# Shaping a minibinder against the thioesterase YciA

A phenylalanine on a loop, just ahead of two glycines that begin a helix, marked the chosen site on the acyl-CoA thioester hydrolase YciA from Alphaproteobacteria. All structures and binding outcomes here came from a predictive model, and none was measured.

Target sequence: MTDAPVTGHEVVHPGQGCSPQGELCVRTIAMPADTNQNGDIFGGWLLSQMDLAGSVFAYKTTLARNVTVAIEAMTFRKPVFVGDLVSVYGTQVRVGRTSITVRVEAWVQRRNETDIILVTDGNFTYVAIDDSGKPQPISVQSTTSV

Starting minibinder, 75 residues: SSREENMREFMEEARKILEELKKEFPDKAEKLERRYRGMVRSYERFFKGIRKLSRSVVEAALANFRRYMARVARR

Computed backbone of the complex, before any changes:
């Protein structure tokens, strides 16, 4: 199990030292659908941002339209609050014949703070589809130098 | 349709989770009920962005829903 300089199995402390892994795919301000918001972001909103980010990553990697087929290994670490600057990153985990699995990390910067913290992460699997919506074989474009 | 079936399953299980939490935290029942409606709408919106609503996606959403609702109960 070979890890980056920060070993993935050895996160020392929540909120310490770790930095985002992967490509930035989505950055937005947390603005909940409930007009009477009093702090907490509803979980469905965050899942939507994470799914969008994973889909963006999958498109950039395969140059194909895609659909979400699975979400696994979700870890909920900390809440998201209204006004948080949410940044969602993607990393390639696995590539199958028609699918790509993306590790999606959601990080926030709280209002009036400079630090960023990891709030939720999970693995999202996308299937590449053709113009008729059928699965198609994928080619991973920019991950291999020739 | 399987989308309709998976949506129905989500709604049924989400209601069960709400009722479990209301039993565990009876002093929070009104607060939980209020937050439930906004929370469910957020997952409905998430599902609308999913072209094929699979069982895996529904299971992840339910786990997410449980965590957020449990935090509401414990505050």
């Amino acid at each position: 199990m070979t890890d980056a300089p920060v070993t993935g199995h050895e996160v020392v402390h929540p909120g310490q030292g770790c930095s985002p892994q992967g490509e930035l795919c989505v950055r937005t301000i947390a603005m909940p659908a409930d007009t009477n918001q009093n702090g907490d972001i509803f979980g469905g909103w965050l899942l939507s941002q994470m799914d969008l980010a994973g889909s963006v990553f999958a498109y950039k990697t395969t140059l194909a339209r895609n659909v979400t087929v699975a979400i696994e290994a979700m870890t909920f670490r900390k809440p998201v609050f209204v006004g948080d600057l949410v940044s969602v990153y993607g990393t390639q985990v696995r590539v199958g014949r028609t699918s790509i699995t993306v590790r999606v990390e959601a990080w926030v910067q709280r209002r009036n703070e400079t630090d960023i913290i990891l709030v939720t992460d999970g693995n999202f699997t996308y299937v590449a589809i053709d113009d008729s919506g059928k699965p198609q074989p994928i080619s991973v474009q920019s991950t291999t130098s020739v | 349709s399987s989308r309709e079936e998976n949506m129905r399953e989500f709604m049924e299980e989400a209601r069960k989770i709400l009722e479990e939490l209301k039993k565990e935290f009876p002093d929070k029942a009104e607060k939980l009920e209020r937050r439930y409606r906004g929370m469910v709408r957020s997952y409905e919106r998430f599902f609308k962005g999913i072209r094929k609503l699979s069982r895996s996606v529904v299971e992840a959403a339910l786990a997410n829903f449980r965590r957020y609702m449990a935090r509401v109960a414990r505050r």

The binder's helix 2 lay across that phenylalanine, target F42, and the helix beyond it. A connecting loop followed the target strand around V69, and helix 3 ran back toward target F76. Each mutant was made from the best design so far, the current lead, and compared with it. Residues belong to the binder unless assigned to the target.

## The two helices and their connecting loop

The first mutant, R67→G, removed a helix 3 side chain that rested on target F76. This was expected to hurt binding badly. The binder could no longer be placed reliably, probably because glycine both gave up the contact and loosened the helix.

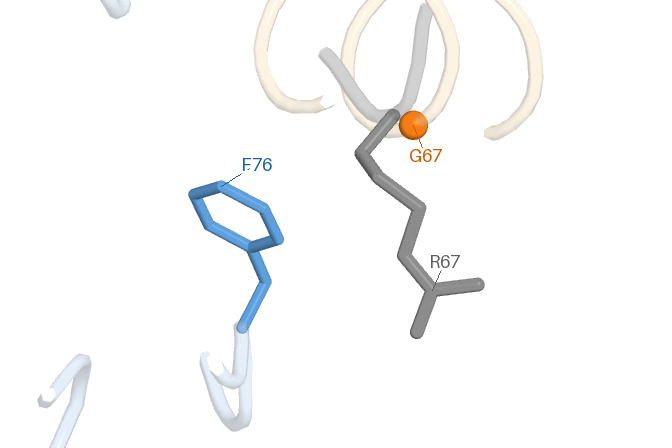
R67→G beside target F76, overlaid on the earlier pose, with the old side chain gray, the new residue orange and the target blue. Only one of the repeated predictions is pictured each time, with dashes for its possible hydrogen bonds; only those that persist from model to model count as bonds in the text.

Y36→M replaced a helix 2 tyrosine that had no consistent contact with the target. It was expected to do serious harm, and no convincing binding position emerged. The ring may have supported the binder's own fold.

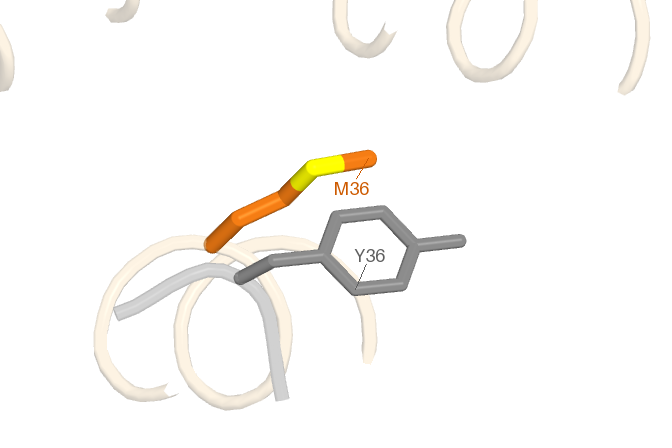
Y36→M, with no target residue near enough to show.

I50→E and A60→L came together, altering a loop residue against target T68 and a helix 3 residue against target I71. The pair was expected to hurt severely and left the binder's placement uncertain. A charge at a packed position or extra bulk in a tight space could each have been responsible.

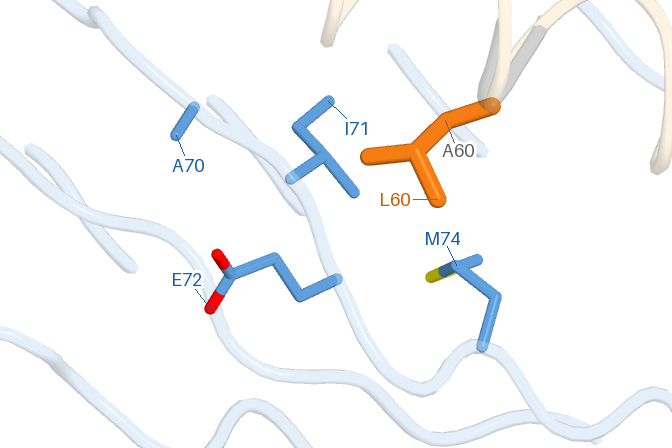
A60→L, overlaid on the earlier pose, with target A70, I71, E72 and M74.

In helix 3, A61→T enlarged an alanine that only grazed target L47. The change was expected to hurt greatly. Threonine grazed the same leucine, but the binder shifted, and its losses included the hydrogen bond from S56 to the backbone of target I71. A side chain branched close to the backbone may have fitted this helix poorly.

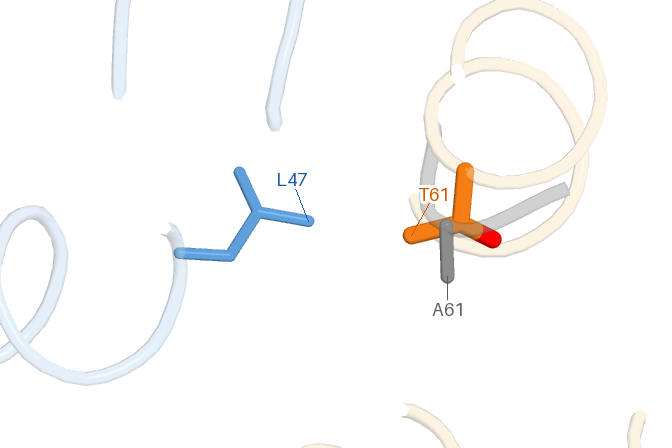
A61→T next to target L47.

R45→Q took the charge off a helix 2 residue that just brushed target S48. This was expected to help, and the mutant became the current lead. Glutamine made equally little contact, and R35 came off target F42, so the contacts did not explain the gain.

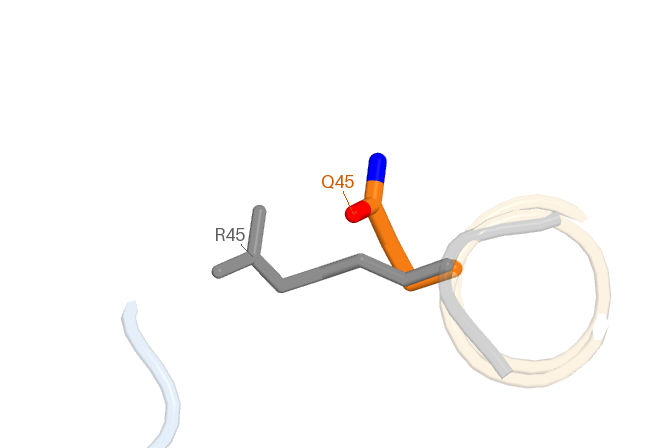
R45→Q, with no target residue within drawing range.

## Helix 3 and the rim of the interface

N64→Y and R71→D were made together in helix 3, where the asparagine touched target L47 and the arginine target P79. The combination was expected to help, and both changes joined Q45 in the current lead.

Y64 reached target G43, L47, M74, F76 and T120, hydrogen bonding to the last, while D71 lay against target F76. Nearby, Y68 gained a hydrogen bond to the backbone of target I41, and F46 and V57 added contacts with the target strand. Tyrosine plausibly suited a largely hydrophobic pocket that also offered a polar partner, but neither change was tested alone.

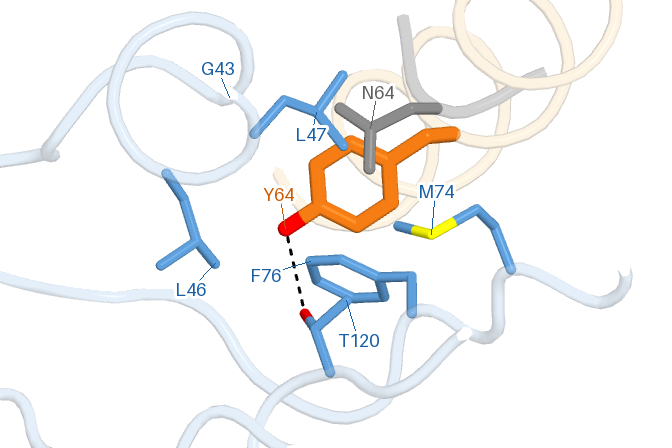
N64→Y among target G43, L46, L47, M74, F76 and T120.

D27→E lengthened an acidic loop residue that made no lasting contact with the target. It was expected to make little difference and was not kept. Glutamate also stayed off the interface and preserved the charge.

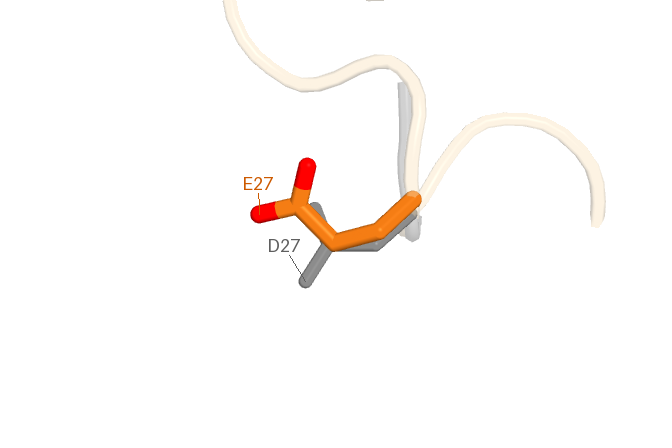
D27→E, with no target residue close enough to appear.

D71→A trimmed the new aspartate beside target F76. Predicted binding was badly hurt. Alanine still touched that ring, so the contacts offered no clear cause, though the negative charge may have mattered in a stretch of the binder rich in arginine.

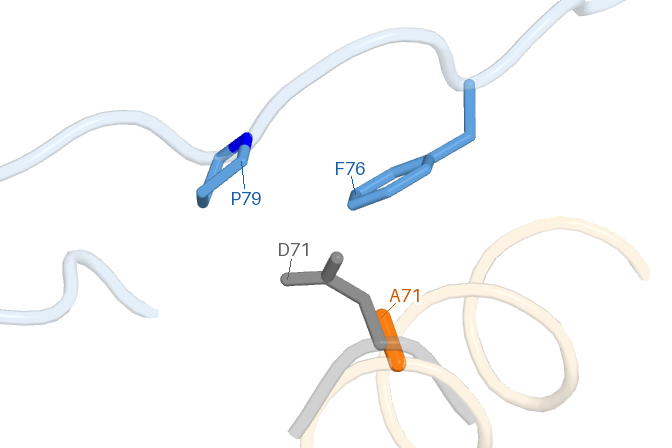
D71→A with target F76 and P79.

Another mutant combined R41→Y, at a helix 2 position off the interface, with R51→K, at a loop position against target V67. Together they were expected to hurt considerably. Y41 found no partner, K51 formed a main-chain hydrogen bond with the backbone of target V69, and Y68 lost its bond to the backbone of target V80. One new hydrogen bond was thus no guarantee of improvement, and the blame could not be assigned to either change.

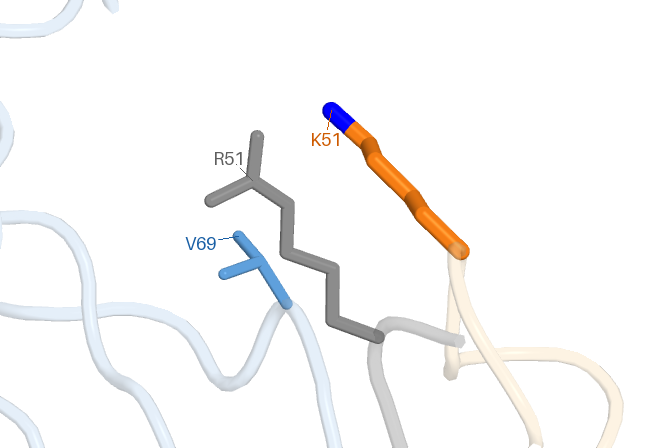
R51→K near target V69, with the old binder overlaid on the new pose.

## Around the target's D40 loop

R75→G removed the binder's terminal arginine, which formed a salt bridge with target D40. The change was expected to hurt a great deal. Glycine made no stable contact, and Y64 lost its hold on target M74 and T120. The charge pair may have pinned the end of helix 3 and so helped seat the tyrosine.

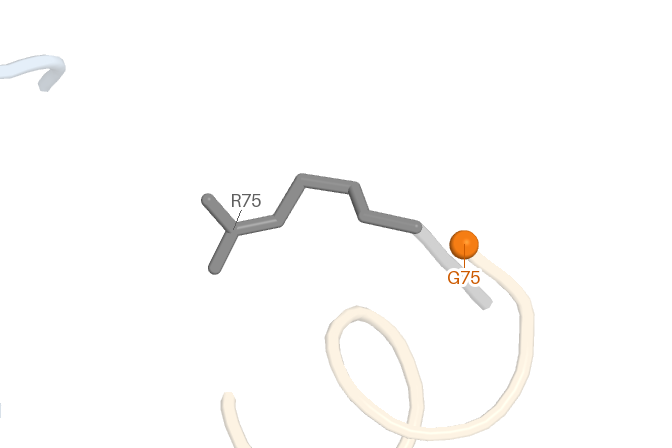
R75→G, with the old binder overlaid on the new pose and no target residue near enough to draw.

R75→W exchanged the same salt-bridging arginine for a large aromatic. This too was expected to hurt severely. Tryptophan found no steady partner, and Y64 again left target M74 and T120, although it picked up target L46. With both a tiny and a bulky replacement faring poorly, positive charge was the likely requirement.

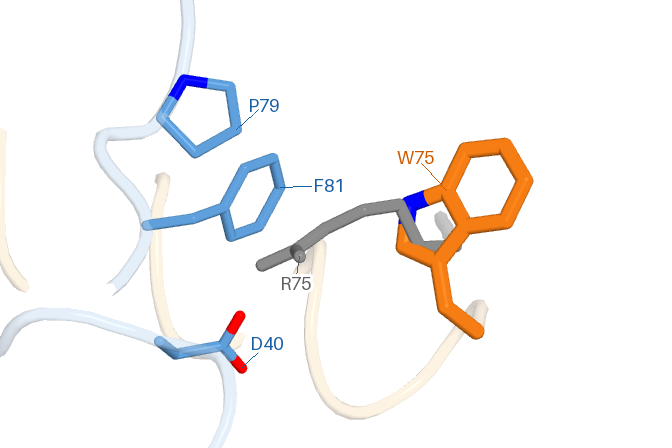
R75→W with target D40, P79 and F81.

In helix 2, M39→I was paired with F46→L. The methionine had leaned on target F42, and the phenylalanine had spanned target G44, L47, S48, D51 and I71. Heavy harm was expected from the pair. The binder docked differently, with I39 only skimming target D40 and L46 keeping just target L47 and S48. Both positions lost packing, so either could have been the cause.

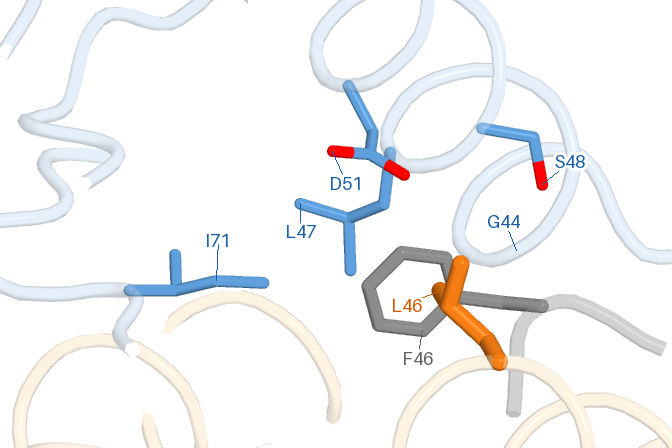
F46→L among target G44, L47, S48, D51 and I71.

Y68→R replaced a helix 3 tyrosine that hydrogen bonded to the backbones of target I41 and V80 and nestled against target G43, F76 and P79. It was expected to hurt markedly. Arginine kept target P79 and made a salt bridge with target D40, but the binder moved, and S56 and V57 parted from target A70. A flexible charged chain apparently could not stand in for a ring that tied together two target loops.

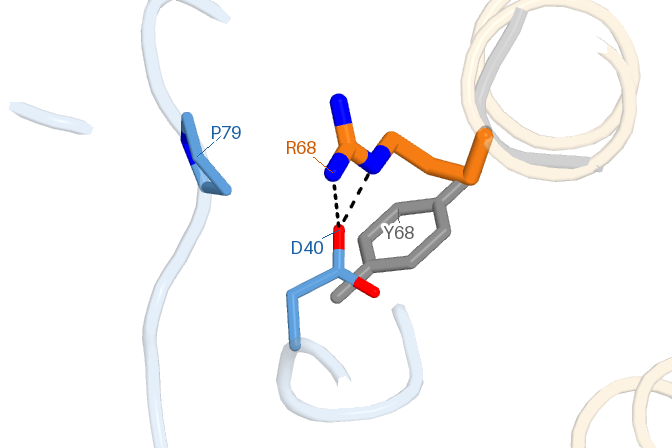
Y68→R with target D40 and P79, the old binder overlaid on the new pose.

## Helix 2 and the target's glycine pair

M39→I was then tried alone, at the position resting on target F42. Even singly, it was expected to hurt badly. Isoleucine scarcely reached target N38 and D40, and the binder slid, breaking the salt bridge from R35 to target D40 and lifting S42 off target F42 and G44. The shorter, early-branching side chain probably lacked the shape to reach the ring. This change could by itself have accounted for the earlier pair, leaving the effect of F46→L unknown.

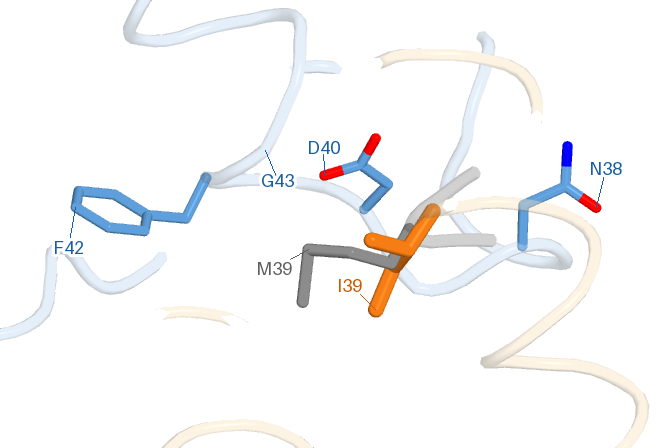
M39→I with target N38, D40, F42 and G43.

Y43→L removed a ring that covered target G43, G44 and L47. The change was expected to hurt substantially. Leucine retained only target G43, and as the binder shifted, S42 and F46 both lost target G44. Glycines leave the backbone exposed, and a flat ring probably covered that surface better than a forked aliphatic chain.

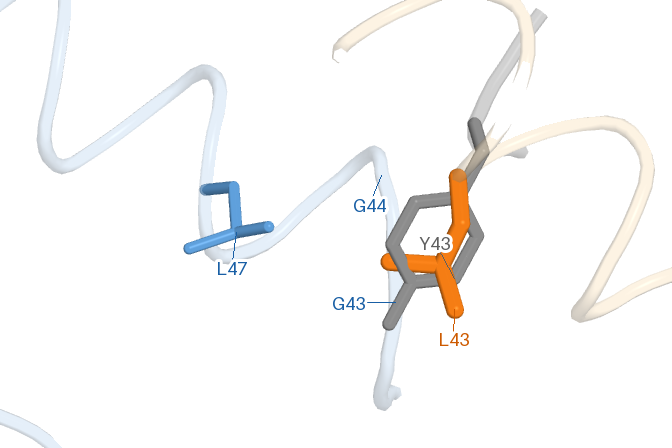
Y43→L over target G43, G44 and L47.

F46→A cut away the ring that stretched from target G44, L47, S48 and D51 across to target I71. Predicted binding suffered greatly. Alanine had no persistent contact, the binder moved, and I50, V57 and Y64 all lost some packing. The phenylalanine seemed to be a central anchor that positioned its neighbors.

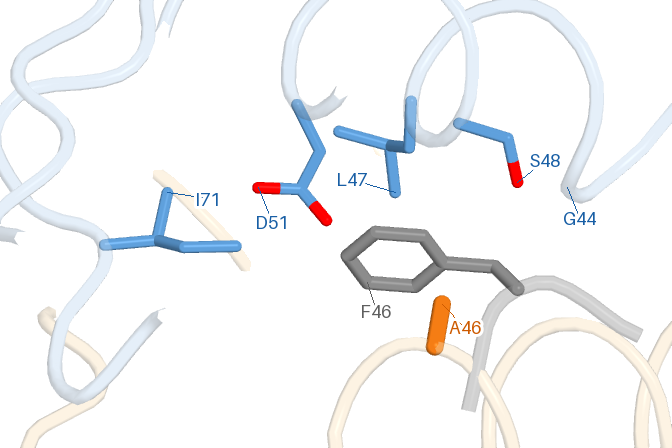
F46→A with target G44, L47, S48, D51 and I71.

M39→E put an acid in place of the methionine on target F42. It was expected to help and was carried into the current lead. Glutamate kept the contact with the ring and added a hydrogen bond to the backbone of target G43, while R35 returned to target F42. Like methionine and unlike isoleucine, glutamate has an unbranched stem, which probably preserved the packing while bringing a hydrogen bond acceptor to the exposed backbone.

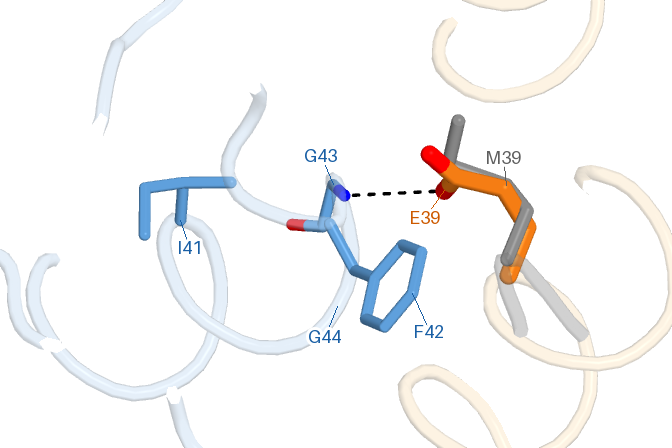
M39→E beside target I41, F42, G43 and G44.

K31→V altered a helix 2 lysine with no regular partner on the target. It was expected neither to help nor to hurt appreciably, and the current lead stood. Valine likewise stayed clear of the interface, which probably explained the tolerance.

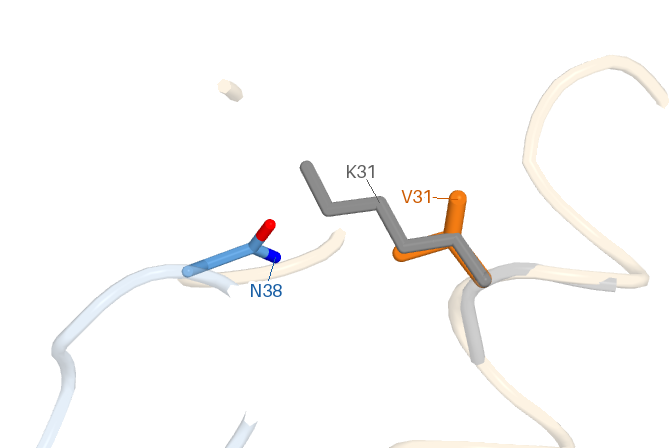
K31→V near target N38.

## The interface as a whole

The best design carried M39→E, R45→Q, N64→Y and R71→D, and was predicted to bind far better than the start, with a confidently modelled interface.

Final sequence: SSREENMREFMEEARKILEELKKEFPDKAEKLERRYRGEVRSYEQFFKGIRKLSRSVVEAALAYFRRYMADVARR

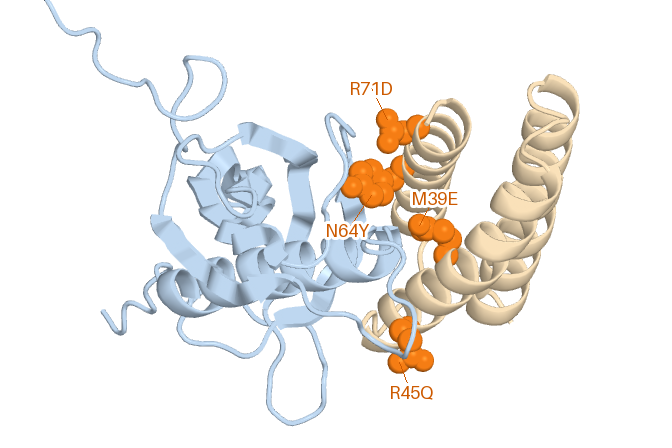
The final complex, with the target pale blue, the binder pale orange and side chains that differ from the start as orange spheres.

The predictions favored an aromatic core: Y43 and F46 over the target's glycine-led helix, Y68 bonded to the backbone of two target loops, and Y64, introduced together with D71, in the pocket by target M74 and T120. Around that core they favored a slender hydrogen bond acceptor at position 39, arginine at 67 against target F76, aspartate over alanine at 71, and arginine at 75 opposite target D40. Glutamine was preferred to arginine at 45, for no evident reason.

They went against removing the rings at 43, 46 and 68, placing early-branching side chains at 39 or 61, and combining charge at 50 with bulk at 60. Away from the interface, positions 27 and 31 tolerated the changes tried, but Y36 was best left in place.